User: The target is an adenylate kinase family enzyme: MKKIIIVGSGGAGKSTLAQQLGDKLHIPVHHLDSYFWKPNWVSISREELVDIQLGLMQQDSWIVDGNYSGTLDLRLKQADTVIFLNYPTWRCLYGIVKRRIQYHNKTRPDMGEGCTEKLDMEFFKWVARFQKDKAPKLKRKIKAASHINYIELNSPKQTHNFLQHV

The starting nanobody, numbered sequentially like the target, is: QVQLAESGGGLVQPGGSLRLSCSASGGDFDIDFMGWYRQAPGKQRELVASISFEGGGPTNYADSVKGRFTISRDNVEKRVYLEMNNLKPEDTAVYYCNAITDKGEYWGQGTQVTVSS

Modelled complex:
């Protein structure tokens, strides 16, 4: 596998897996979130995100981390492998809550009461509903691409075993 | 065909509140973003707020509405909301819903918001 897509819910560790896999396989890693957000939290356009992805995928090997289902078909055409981190919702929510608690151990909750708290609520709702709202369609899109090696990882133990044997 | 339907506009006094709603319908499609734009008479359409339906990251707000307006989403209903608080006469405009999808970019017909005593 040389052209790899990694998808899954927030809090599942997609970016960590992408980096670990890239290090082991010696394949460049691209996190779509890092391209998507310009300074001052301004998002890029759909056309810009498409152009970035097309440029990245001209390389002989790549790992692209991120859902961005509105442009997923572009990646599916070029990929040889899709890895779906499909952990139970409670693990994803626990991971997010744990990181939030660690961040706020030194800071009052009022630091996030403005826009940040409302962003956190929308993100948590997105994660809480991922299995119901997003996962079924994501699986259908991936499985319709008959040329793709589909790897689904349902637990941290499965992910660890996968990394040991690549 | 994706279609957007806005609701919730109206007449309100300065300092008042309104909640706009927009729903996206029209078959099987994926939304990347939804948001609200506004156009006052004689002015260009401007971004008010936007929210991602995919990935992480914050909502985006125009400087003129930060702290007063709040955008939120409902992924199941394919809806976006705009809570508008502490409304000012300068907020008077037609508010348009926008959606960026895998099928293209779409716009609603607009809903009038008027802030006047």
């Amino acid at each position: 596998m040389k052209k790899i897509i990694i998808v899954g819910s927030g809090g599942a560790g997609k970016s960590t897996l992408a980096q670990q896999l890239g290090d082991k396989l010696h394949i460049p890693v691209h996190h779509l979130d890092s391209y998507f957000w310009k300074p001052n939290w301004v998002s890029i356009s759909r056309e810009e995100l498409v152009d970035i992805q097309l440029g990245l995928m001209q390389q002989d090997s790549w790992i692209v981390d991120g859902n961005y289902s509105g442009t997923l078909d572009l990646r599916l055409k070029q990929a040889d492998t899709v890895i779906f981190l499909n952990y139970p919702t409670w693990r994803c929510l626990y991971g997010i809550v744990k990181r939030r608690i660690q961040y706020h151990n030194k800071t009052r909750p009022d630091m996030g009461e403005g826009c940040t708290e409302k962003l956190d609520m929308e993100f948590f709702k997105w994660v809480a509903r991922f299995q119901k709202d997003k996962a079924p369609k994501l699986k259908r899109k991936i499985k319709a691409a008959s040329h793709i090696n589909y790897i689904e990882l349902n637990s941290p133990k499965q992910t660890h075993n996968f990394l040991q044997h690549v | 065909q994706v279609q957007l339907a806005e609701s919730g506009g109206g007449l309100v006094q300065p300092g008042g509140s309104l909640r706009l709603s927009c729903s996206a319908s029209g078959g099987d499609f994926d939304i990347d973003f939804m948001g609200w734009y506004r156009q006052a008479p004689g002015k260009q359409r401007e971004l008010v707020a936007s929210i991602s339906f995919e990935g992480g990251g914050p909502t985006n707000y125009a400087d003129s509405v930060k702290g007063r307006f709040t955008i939120s989403r409902d992924n199941v209903e394919k809806r976006v909301y705009l809570e508008m608080n502490n409304l000012k006469p300068e907020d008077t405009a037609v508010y348009y819903c926008n959606a960026i999808t895998d099928k293209g970019e779409y716009w609603g017909q607009g809903t009038q918001v008027t802030v006047s005593s």

Model: Every structure and effect described here comes from computational prediction, not measurement.

User: Does the nanobody bind better with aspartate 32 to tryptophan, glycine 56 to asparagine and aspartate 102 to methionine?

Model: No, predicted binding is worse. Originally, Asp32 hydrogen-bonds to the target's Gly70 backbone, the Gly56 backbone bonds to its Trp37, and Asp102 pairs with its Lys141. The mutant has no reliable pose, so the responsible edit is unclear.

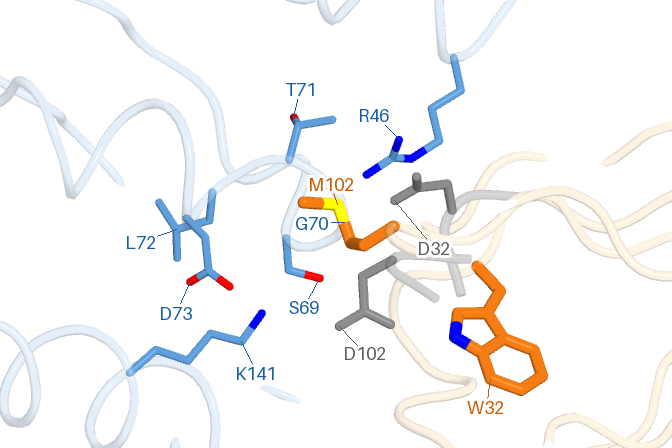
Edits to Trp32 and Met102 on the earlier pose near target Gly70 and Lys141, with old side chains gray, new ones orange and target residues blue. Only one of the repeated predictions is pictured each time, with dashes for its possible hydrogen bonds; the text counts only contacts that most of the models share.

User: Glutamate 54 to aspartate, proline 58 to lysine and glutamate 105 to phenylalanine would impair recognition. True?

Model: Not true; predicted recognition stays steady. In a shifted pose, Asp54 trades a salt bridge with target Lys134 for hydrogen bonds to target Asn67 and Tyr68. Position 58 moves from target Trp41 to Asp33, and Phe105 reaches target Ser45. Gains seem to offset losses, and the working design stays.

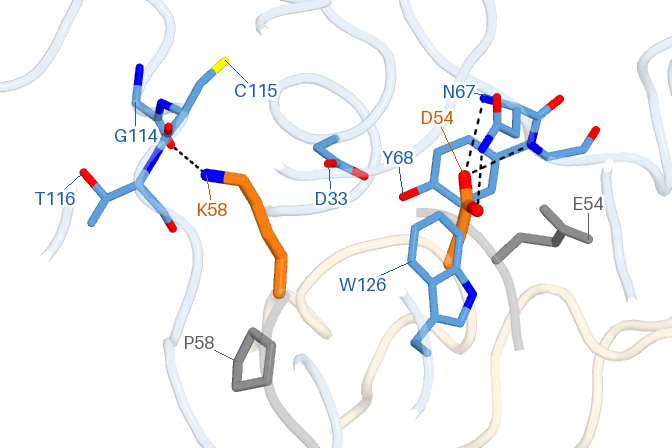
Edits to Asp54 and Lys58, with target Asp33, Asn67 and Tyr68.

User: Is binding impaired by aspartate 30 to arginine, glutamate 54 to serine and glycine 57 to serine?

Model: Yes, it is predicted to be. Asp30 in CDR1 pairs with target Lys137 and Lys141, and Glu54 with target Lys134. Removing both acids and adding a positive charge plausibly spoils that match, though the mutant cannot be placed with confidence.

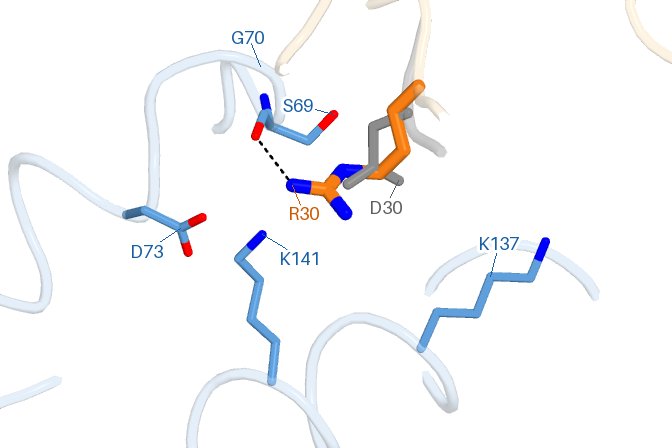
The edit to Arg30, with target Lys137 and Lys141.

User: Is binding stronger or weaker with phenylalanine 29 to glycine, glutamate 54 to aspartate and aspartate 102 to tyrosine?

Model: Weaker, as modelled, with no dependable pose. Asp54 is tolerated in another combination, which casts some suspicion on losing Phe29, whose backbone bonds to target Lys137, or Asp102 and its salt bridge.

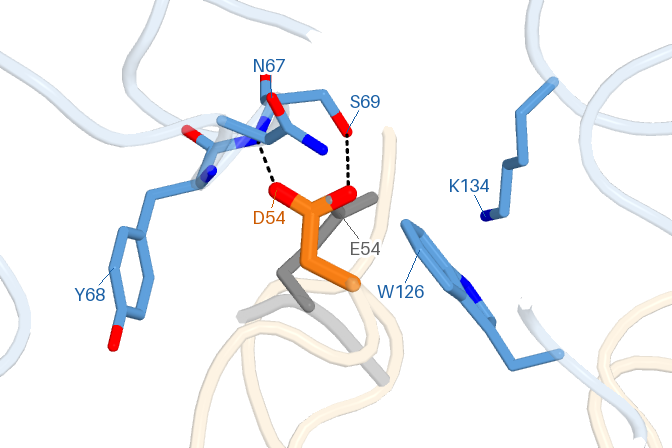
The edit to Asp54, with target Tyr68, Ser69 and Lys134.

User: Is combining aspartate 32 to glutamine, proline 58 to isoleucine and isoleucine 100 to tyrosine harmful or helpful?

Model: Harmful, the prediction suggests. The original residues contact target Gly70, Trp41 and Arg46, respectively. The mutant's placement is too uncertain for contacts to explain the decline.

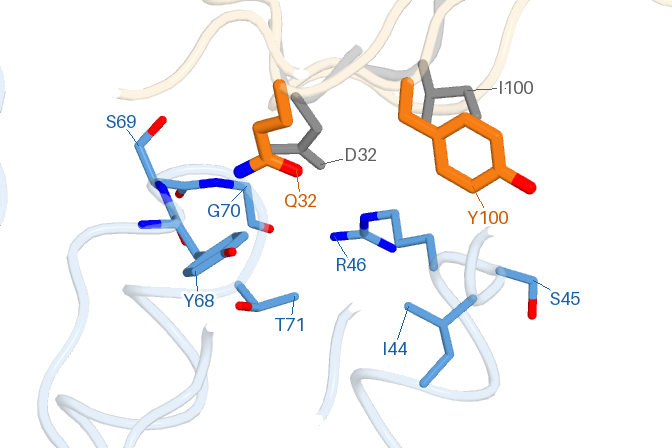
Edits to Gln32 and Tyr100, with target Arg46 and Gly70.

User: I need a binder at least as good as the working design. Does glycine 56 to isoleucine clear that bar?

Model: Yes, and it is predicted to surpass it by far. Gly56 in CDR2 offers only a backbone hydrogen bond to target Trp37, whereas isoleucine nestles against the target's Phe36, Trp37 and Tyr68. Covering these aromatic rings with a hydrophobic side chain probably drives the gain, even though binder Glu54 loses its Tyr68 contact. This mutant becomes the working design.

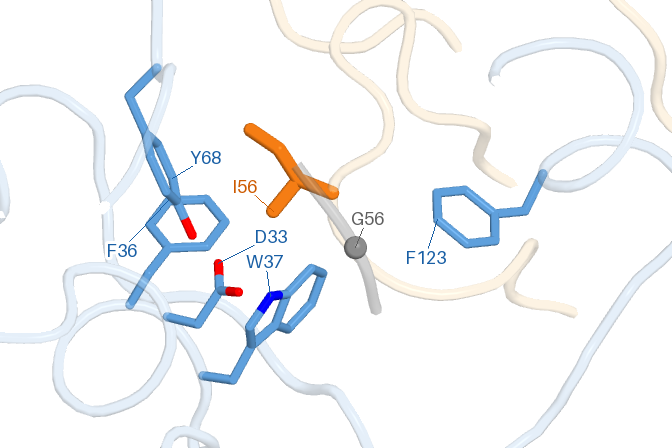
The edit to Ile56, with target Phe36, Trp37 and Tyr68.

User: Does it bind better with aspartate 102 to tryptophan?

Model: No, computed binding is worse. Tryptophan lies against target Arg46, Gly70 and Thr71, but the backbones of binder residues 101 and 102 both lose hydrogen bonds to Arg46. The bulky ring may disturb this stretch of CDR3 more than its packing repays.

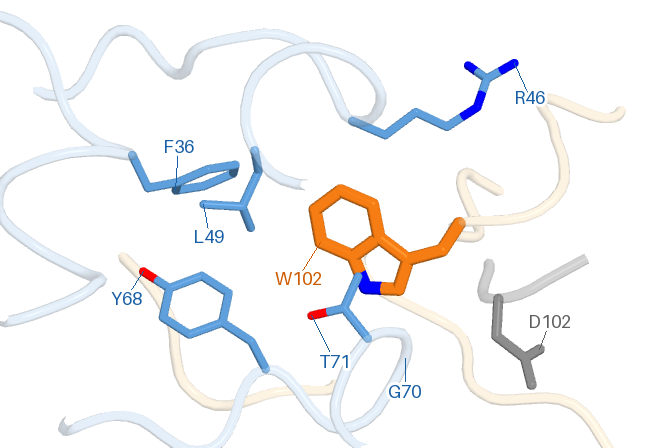
The edit to Trp102, with target Arg46, Gly70 and Thr71.

User: Aspartate 28 to tyrosine, aspartate 30 to serine and aspartate 102 to asparagine would impair recognition. True?

Model: True, predicted recognition is severely impaired, and no trustworthy pose emerges. Three negative charges disappear, including those that Asp28 and Asp30 present to target Lys137. Lost charge pairing is a likely cause.

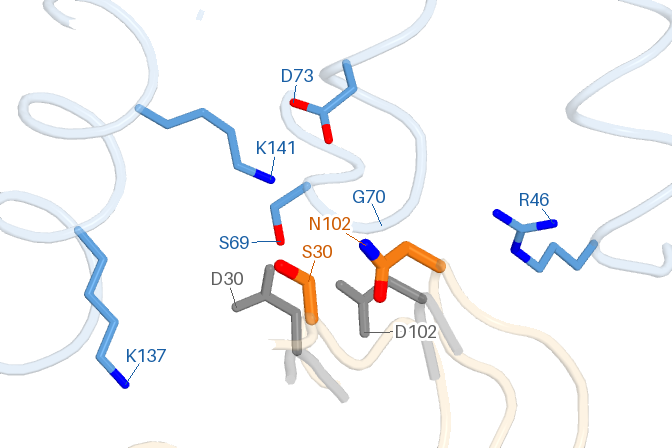
Edits to Ser30 and Asn102, with target Arg46, Lys137 and Lys141.

User: Is binding impaired by aspartate 30 to glutamine, aspartate 32 to tryptophan and isoleucine 100 to glutamine?

Model: Yes, heavily, in the prediction. Glutamine cannot reproduce Asp30's salt bridges, and Ile100's packing against target Arg46 may suffer too. Asp32 only grazes target Gly70 beforehand. Without a credible pose, their shares remain unknown.

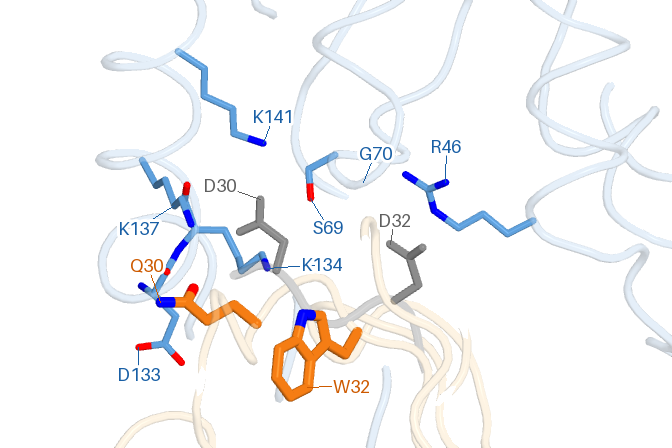
Edits to Gln30 and Trp32 on the earlier pose, with target Gly70, Lys137 and Lys141.

User: Pick the word for binding with aspartate 30 to serine, aspartate 32 to leucine and isoleucine 56 to leucine: stronger or weaker?

Model: Weaker, by a large predicted margin, with the pose unresolved. Two CDR1 acids vanish while the side chain against the target's aromatic patch changes shape, so Leu56 cannot be judged separately.

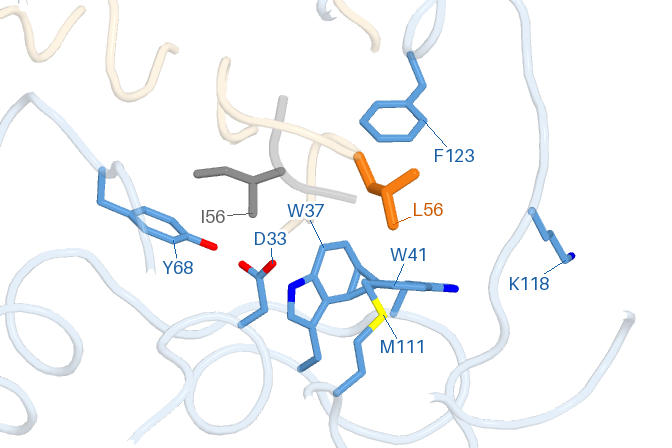
The edit to Leu56, with target Trp37, Tyr68 and Phe123.

User: Are glycine 55 to alanine, isoleucine 100 to leucine and aspartate 102 to glutamate together harmful or helpful?

Model: Neither, going by the prediction. The pose shifts, and Ala55 rests against target Phe123 and Trp126, which glycine only brushes. Leu100 and Glu102 make looser contacts than their predecessors, perhaps cancelling that gain. The working design is unchanged.

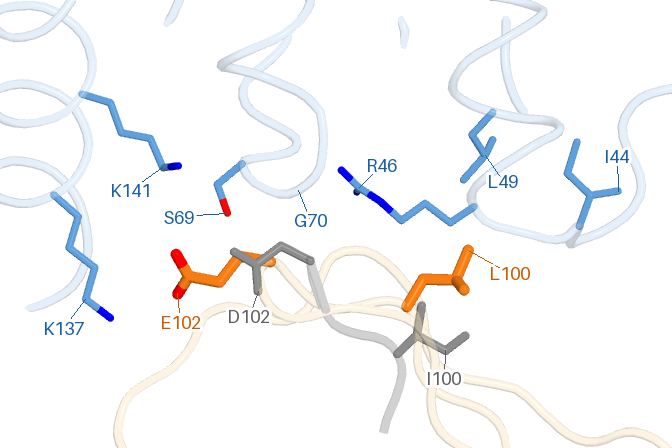
Edits to Leu100 and Glu102, with target Arg46, Gly70 and Lys141.

User: Does a mutant with phenylalanine 33 to isoleucine, serine 52 to glycine and proline 58 to lysine at least match the working design?

Model: Yes, and it is expected to surpass it. As the binder repositions, Ile33 keeps contact with target Trp37 but leaves Phe36, and Gly52 skims Trp37 where serine has no steady partner. Lys58 exchanges target Trp41 and Lys118 for Asp33 and Trp37, possibly helped by the aspartate's opposite charge. No single edit can take the credit, and all three carry forward.

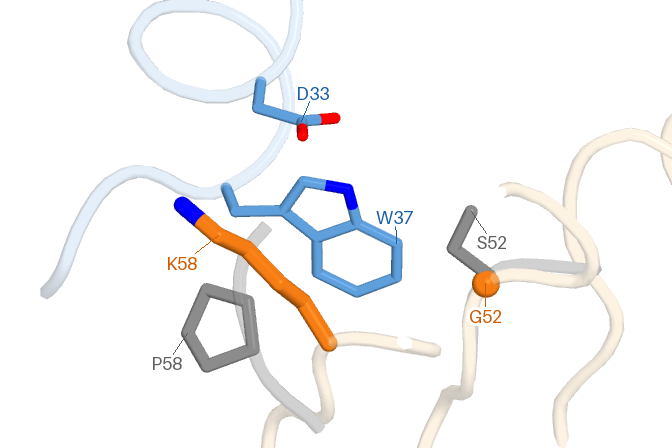
Edits to Gly52 and Lys58 near target Asp33 and Trp37, with the old binder laid onto the new pose.

User: Does it bind better with glycine 52 to leucine?

Model: No, modelled binding is worse. Leucine reaches target Phe36, but binder Ile33 loses target Trp37, Asp28 its salt bridge to target Lys137, and Thr101 its hydrogen bond to target Arg46. Bulk here seems to unsettle contacts elsewhere.

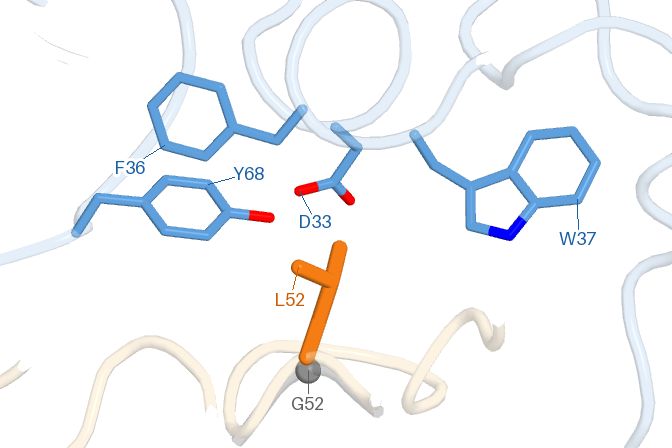
The edit to Leu52, with target Phe36 and Trp37.

User: Serine 50 to phenylalanine, phenylalanine 53 to leucine and glutamate 105 to aspartate would impair recognition. True?

Model: Not true; recognition is predicted to improve. Phe50 keeps serine's contact with target Trp37 and adds Ile44, while binder Asp30 regains a salt bridge to target Lys141. Leu53 still only grazes target Trp126, and Asp105 retains target Ser45 and Arg46. Extra hydrophobic packing is a plausible but unisolated cause. All three edits join the working design.

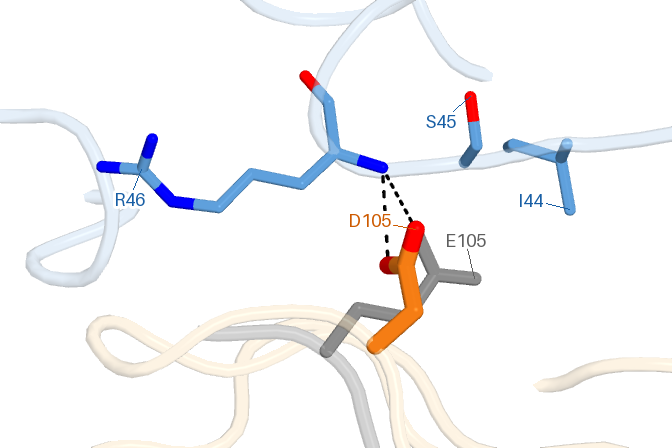
The edit to Asp105, with target Ile44, Ser45 and Arg46.

User: Is binding impaired by aspartate 30 to tryptophan, glycine 55 to leucine and threonine 101 to aspartate?

Model: Yes, predicted binding falls sharply, leaving no convincing pose. Tryptophan removes the charge that pairs with target Lys137 and Lys141. Leu55 might also crowd target Phe123 and Trp126, and Asp101 might disturb the backbone bond to target Arg46.

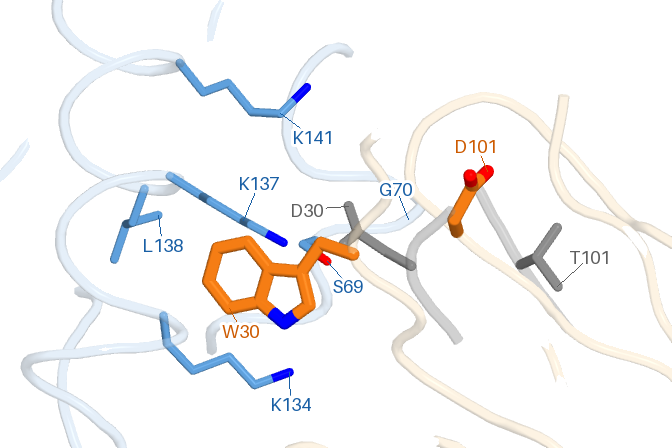
Edits to Trp30 and Asp101, with target Ser69, Lys137 and Lys141.

User: Which design comes out best overall?

Model: The one carrying Ile33, Phe50, Gly52, Leu53, Ile56, Lys58 and Asp105, predicted to bind far better than the start: QVQLAESGGGLVQPGGSLRLSCSASGGDFDIDIMGWYRQAPGKQRELVAFIGLEGIGKTNYADSVKGRFTISRDNVEKRVYLEMNNLKPEDTAVYYCNAITDKGDYWGQGTQVTVSS

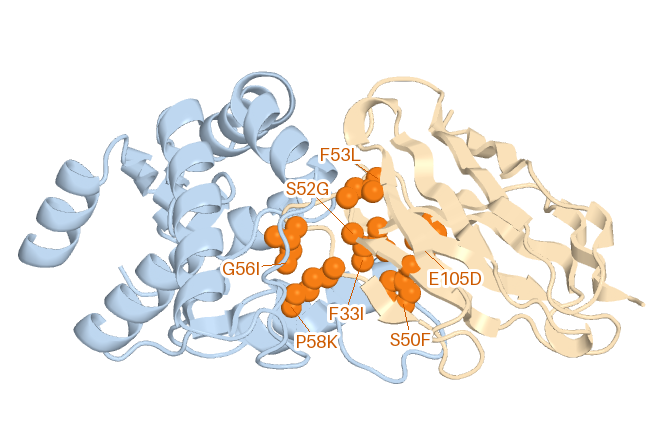
The final complex, with the target pale blue, the binder pale orange and side chains that differ from the start as orange spheres.

User: What does this target want from a binder?

Model: The predictions favor hydrophobic contact with its aromatic residues. Isoleucine at binder position 56 is the clearest case, although its partner in the final pose is target Phe123. Binder Ile33, Phe50 and Lys58 gather around target Trp37, while framework Tyr37 and Leu47 line the adjoining target loop.

They also favor acidic CDR1 residues, with Asp28 and Asp30 facing the target's lysines and Asp32 bonding to its Ser69 and Gly70 backbone. In CDR3, hydrophobic Ile100, the Thr101 backbone and acidic Asp105 hold target Arg46.

They argue against bulky replacements such as leucine at binder position 52 or tryptophan at 102. Asp30 and Asp32 look worth keeping: every mutant replacing either loses a reliable pose, though neither is ever edited alone.